A phenylalanine on a helix, set among polar and acidic neighbours, marks the binding site on this target, immunity protein 51 of a polymorphic toxin system from Paenibacillaceae.

Target sequence: MRIVNRKEFLHLPSGTVYSRFQPMMIEGLMVKGDSLSNDWTYSNLIEDVDANSSEEFSNILLDAMDNGTSFSMDLECYGRDGSYDDSSMFAIYDRDDVERLVDRLQSILRSYQKEEQK

Starting minibinder, 90 residues: NIAVLRLLIILIRVAAKLLPKFQRKRHIERGELPAPKVDYENVAPEDYAALRKIADRLVRRQFPDMSDDEVESLVDSLMENAFAYLIANN

The two are predicted to dock like this:
Amino acid sequence: MRIVNRKEFLHLPSGTVYSRFQPMMIEGLMVKGDSLSNDWTYSNLIEDVDANSSEEFSNILLDAMDNGTSFSMDLECYGRDGSYDDSSMFAIYDRDDVERLVDRLQSILRSYQKEEQK
Amino acid sequence: NIAVLRLLIILIRVAAKLLPKFQRKRHIERGELPAPKVDYENVAPEDYAALRKIADRLVRRQFPDMSDDEVESLVDSLMENAFAYLIANN
């Protein structure tokens, strides 16, 4: 994993896995899309609710908070970052970082399968 | 009041997630490029209503004995302050 500034980040290819570096904090998990003129598109891998409207968003999360109701995450929600804040920094996941994440999640899935076969 | 400050921070963070998600969704549905910045000044009525519903529920959860008039007044203040912060820091 390495930290890059906004200028360097804009040159990274589509498919780069990253987090925001809010200095000294690593926040979110995103996949960079194409760079535009001075910004980029992205998709969230976490922290997004599978909702089609603001009303649905609020109803899902309020019901989950109040009643423990299950809900789905949106793992393909696309956005565009147009902050133009040149002080922005990013934590970049290399191949080994992504492989370790995948391997850990696969190990957890094997644990879910064992619980289901009881 | 620490509890009120916590609710304000939560509302700011929720608004910073909810508003860009649905503003960009509506741009894309109209065949437009996603906006580069979130518009915190001209918020769609449906987005504002969703945020206000969240603020109302959070206030009632934090202060279960508060009257409806007091809840409404606090929600108005939280919404005003959250948007003032988001506009200033956009």

That phenylalanine is the target's F57, and the binder's first helix covers it with L18, K21 and F22. A binder loop follows the target from R80 to Y84, and the second helix lies along target residues S54 to D66. All structures and outcomes here are computed, and none is confirmed by experiment.

The first mutant, L18E with K53R, scores far below the starting design. Originally L18 rests against the target's S54 and F57, while K53 hydrogen-bonds to its N59. The mutant has no reliable predicted placement. Burying a charge beside F57 is a likelier cause than exchanging basic side chains, though neither edit is isolated.

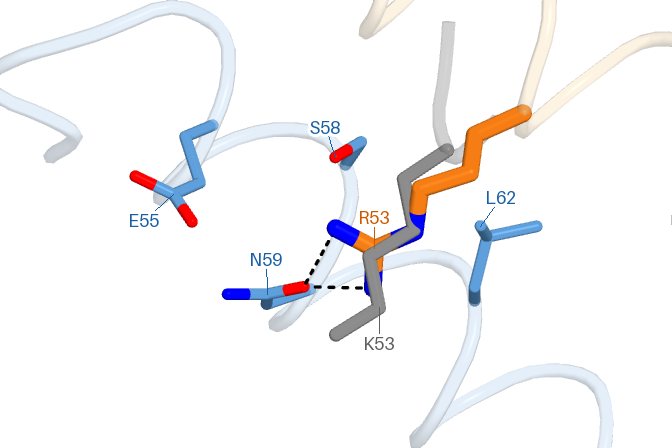
K53R near target E55, S58, N59 and L62, with the old side chain gray, the new one orange and target residues blue. Each close-up shows one of several predicted models, with close polar atoms joined by dashes; some don't hold up in repeat predictions, and the text doesn't count them.

R24F scores above the start and gives a new working design. Both side chains reach from the first helix to the target's G79. Glycine leaves the strand backbone exposed, and a flat ring plausibly covers it better than a flexible, charged chain.

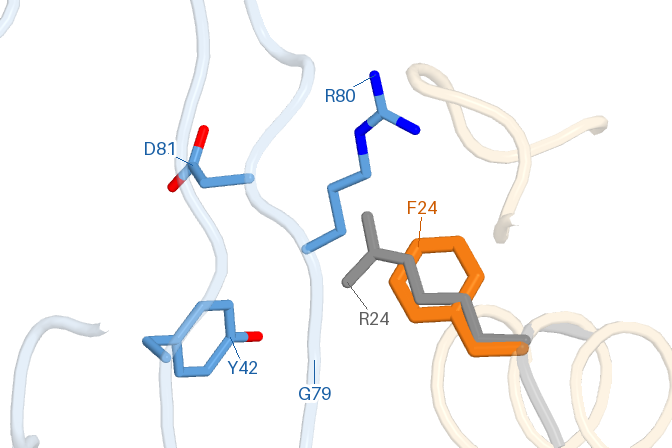
R24F beside target Y42, G79, R80 and D81.

E46D with D47N, in the second helix, scores below the working design. N47 keeps the hydrogen bond to target S54, but position 46 loses its backbone bond there. The salt bridge from binder K21 to target D74 also disappears, so the cost may be spread across the interface.

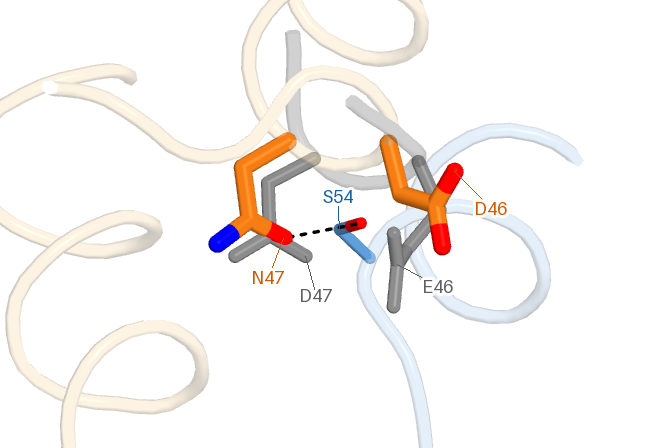
E46D and D47N beside target S54.

Together, P20R and D69E score above the working design, and both are kept. P20 has no stable target partner, whereas R20 hydrogen-bonds to the target's Y42 and R80 backbone. Removing proline may also steady the first helix, where V14 now meets target F57. Position 69 makes no lasting contact either way, so P20R is the likelier, though unproven, contributor.

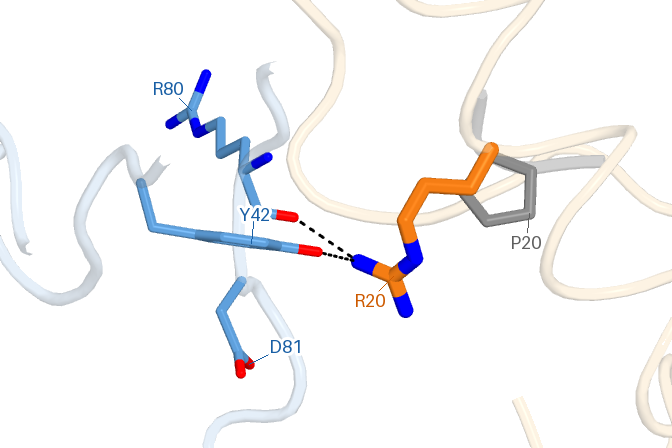
P20R beside target Y42, R80 and D81.

The mutant with F24Y and K25E scores above the working design and replaces it. Y24 lies on the target's Y78 and G79, as F24 does, and binder R20 gains a bond to the Y78 backbone. E25 gives up lysine's contact with target N52 and sits near target D74, where like charges should repel. The contacts do not clearly explain the gain.

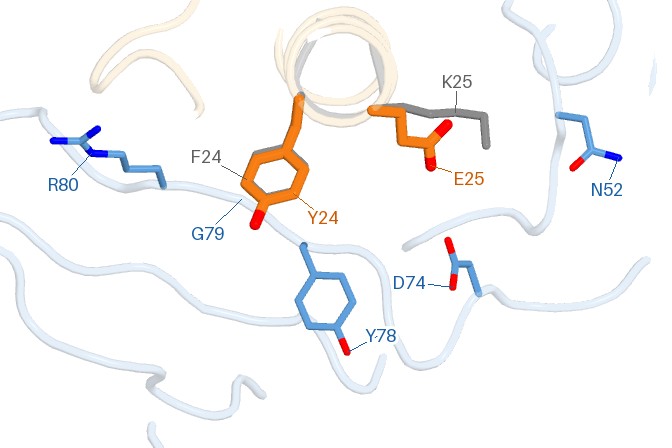
F24Y and K25E with target N52, D74, Y78, G79 and R80.

E25P scores far below the working design. It removes the like-charge pairing with target D74, but proline lacks the amide hydrogen that a helical backbone uses. Distortion of the first helix is a reasonable inference, and binder K37, in the following loop, loses touch with target Y84.

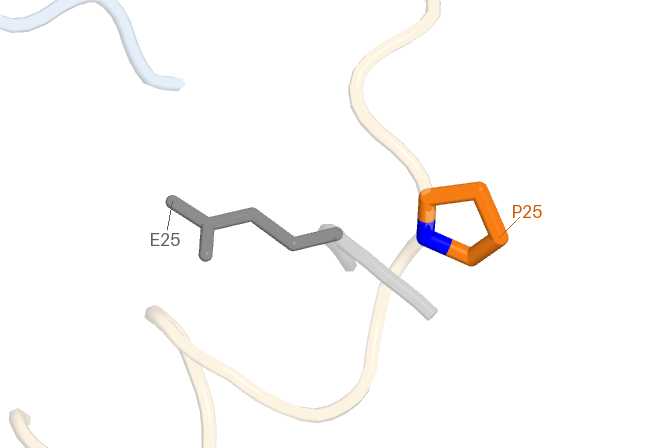
E25P, with the old binder overlaid on the new pose and no target residue near enough to draw.

Combining K21I and K37L gives a mutant that scores far below the working design. I21 still touches target C77 but cannot form lysine's salt bridge to D74. L37 stays against the target, yet its binder neighbours P34 and P36 lose their backbone hydrogen bonds to target R80 and G82. Either loss could matter.

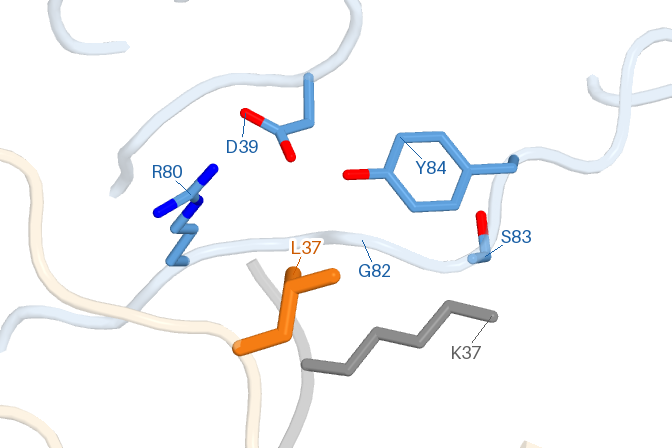
K37L among target D39, R80, G82, S83 and Y84.

I54M scores about level with the working design and is not kept. Methionine retains the contacts with target S58 and L62 and also reaches F57. This second-helix position seems to accept a longer hydrophobic chain without profiting from it.

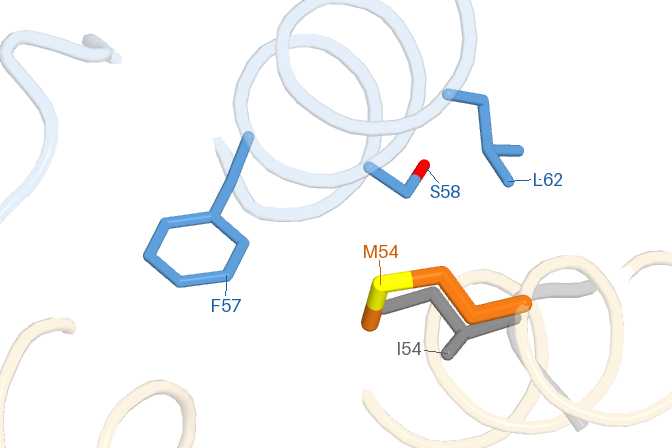
I54M against target F57, S58 and L62.

With L33F and D47T, the mutant scores far below the working design. L33 only grazes target R80, whereas F33 settles on target L36, D39 and T41. T47 still hydrogen-bonds to target S54. The binder shifts, however, and its K17 and R20 lose their salt bridges to target E47 and D48, which may outweigh the new packing.

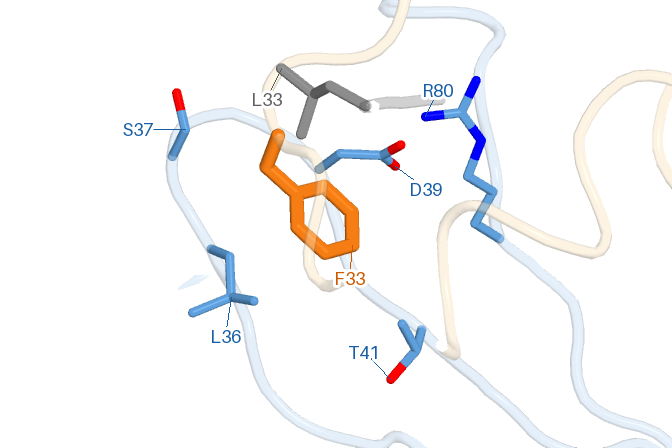
L33F near target L36, S37, D39, T41 and R80, with the old binder overlaid on the new pose.

R20L plus A50I scores far below the working design. Leucine touches target R80 and D81 but cannot reproduce arginine's salt bridge to D48 or its bond to the Y78 backbone. I50 extends alanine's contact with target S54 to E55 and S58. Lost polar pairing, crowding by the larger side chain, or both could be responsible.

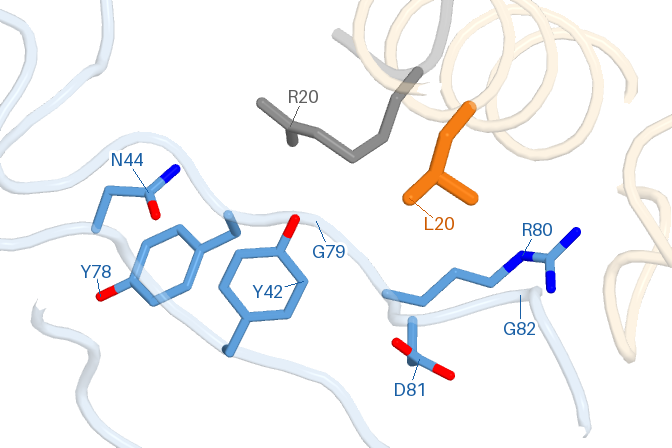
R20L with target Y42, N44 and Y78 through G82.

The pair Y24Q and P34D scores far below the working design. Glutamine trades the ring's cover of target Y78 and G79 for contact with R80, while D34 loses proline's backbone bond to that arginine. Removing a flat ring and loosening the loop are both plausible costs.

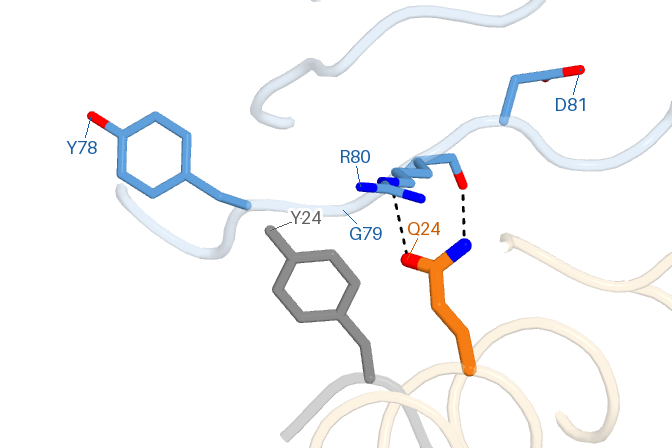
Y24Q beside target Y78, G79, R80 and D81.

E25L and E46R together score far below the working design. L25 finds no stable target partner, and R46 makes a backbone bond to target S54, which E46 only brushes. Binder V14 leaves target F57, but the contacts hardly explain so large a drop. Again, removing the like charge near target D74 brings no net benefit.

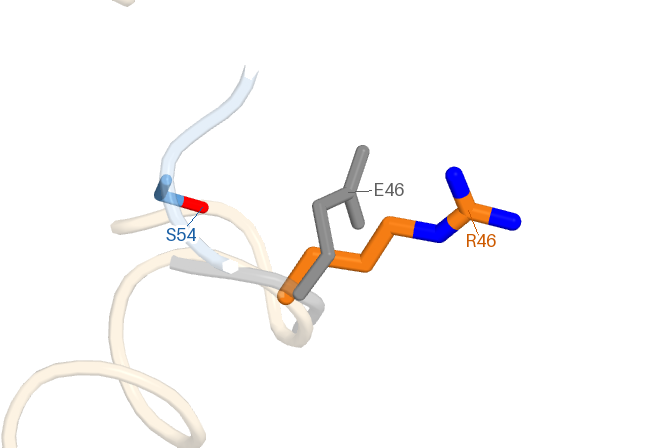
E46R beside target S54.

A mutant carrying L33K and I54V scores far below the working design. K33 loses leucine's marginal contact with target R80, and the shorter V54 keeps target L62 but no longer reaches S58. Binder R20 also loses its polar contacts. Since methionine is tolerated at 54, too little bulk may be the problem, though L33K cannot be excluded.

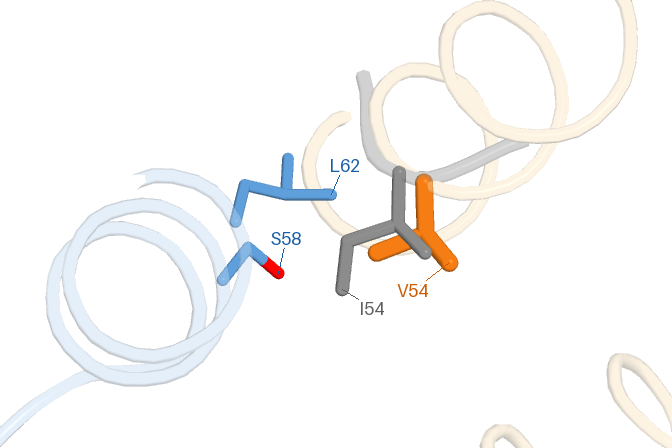
I54V with target S58 and L62.

E46Q scores on a par with the working design, which stays unchanged. Glutamate and glutamine both just skim target S54, suggesting that the negative charge here contributes little.

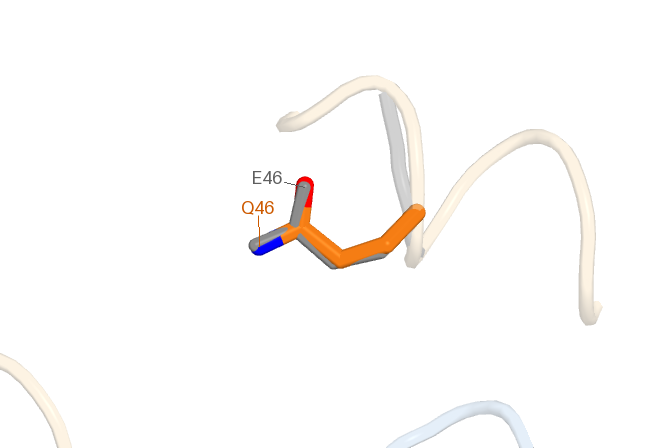
E46Q, with no target residue near enough to draw.

L18I with F22L scores below the working design. Both new side chains still meet target F57, but I18 loses target S54 and L22 loses target A51. Both edits preserve hydrophobic character, so shape and size appear to matter on this patch.

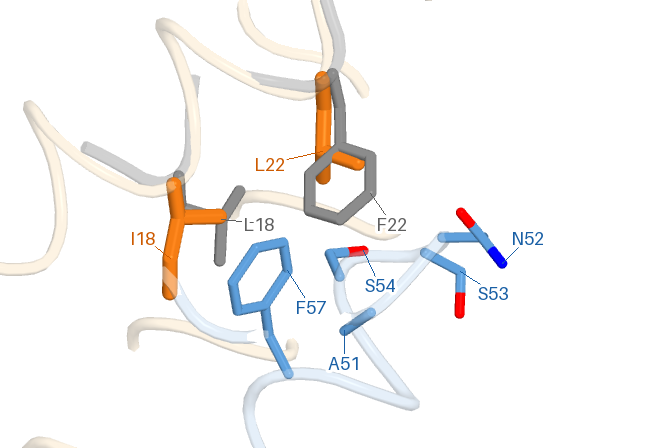
L18I and F22L against target A51, N52, S53, S54 and F57.

Paired, D47T and R57W score far below the working design. Tryptophan lies on the target's L62, M65 and D66, with a hydrogen bond to D66 replacing arginine's salt bridge. T47 keeps its bond to target S54, but the binder shifts. Both mutants containing D47T move, which casts suspicion on that edit without isolating it.

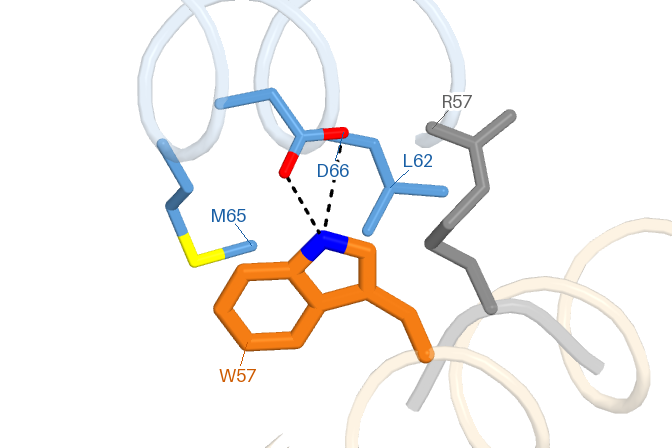
R57W beside target L62, M65 and D66.

The best design overall carries P20R, R24Y (by way of phenylalanine), K25E and D69E. It scores far above the start, and its interface is predicted with confidence.

Final sequence: NIAVLRLLIILIRVAAKLLRKFQYERHIERGELPAPKVDYENVAPEDYAALRKIADRLVRRQFPDMSDEEVESLVDSLMENAFAYLIANN

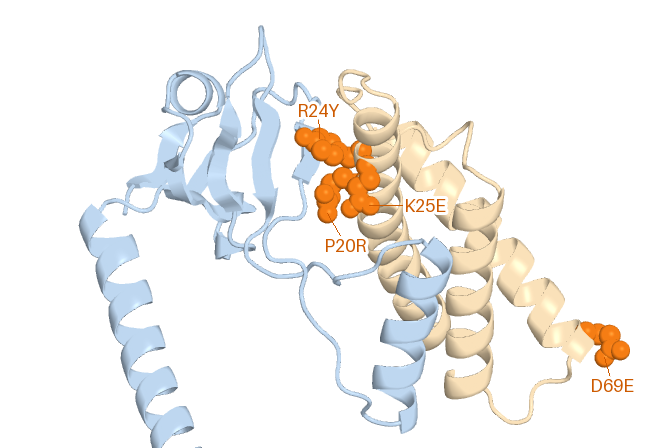
The final complex, with the target pale blue, the binder pale orange and side chains that differ from the start as orange spheres.

The predictions favor a binder that surrounds the target's F57 with hydrophobic V14, L18 and F22 and lays an aromatic ring at position 24 over target G79, the only gain traced to a single edit. Around this core they favor basic side chains, with binder K17, R20 and K21 pairing with target E47, D48 and D74.

In the favored loop, P34 and P36 make backbone bonds to target R80 and G82. On the second helix, D47 bonds to target S54, isoleucine or methionine at 54 covers target S58 and L62, and R57 and R61 pair with target D66.

The clearest thing to avoid is proline at binder position 25. Paired edits also argue, less directly, against charge at 18, smaller side chains at 22 and 54, threonine at 47, and trading salt bridges for hydrophobic bulk.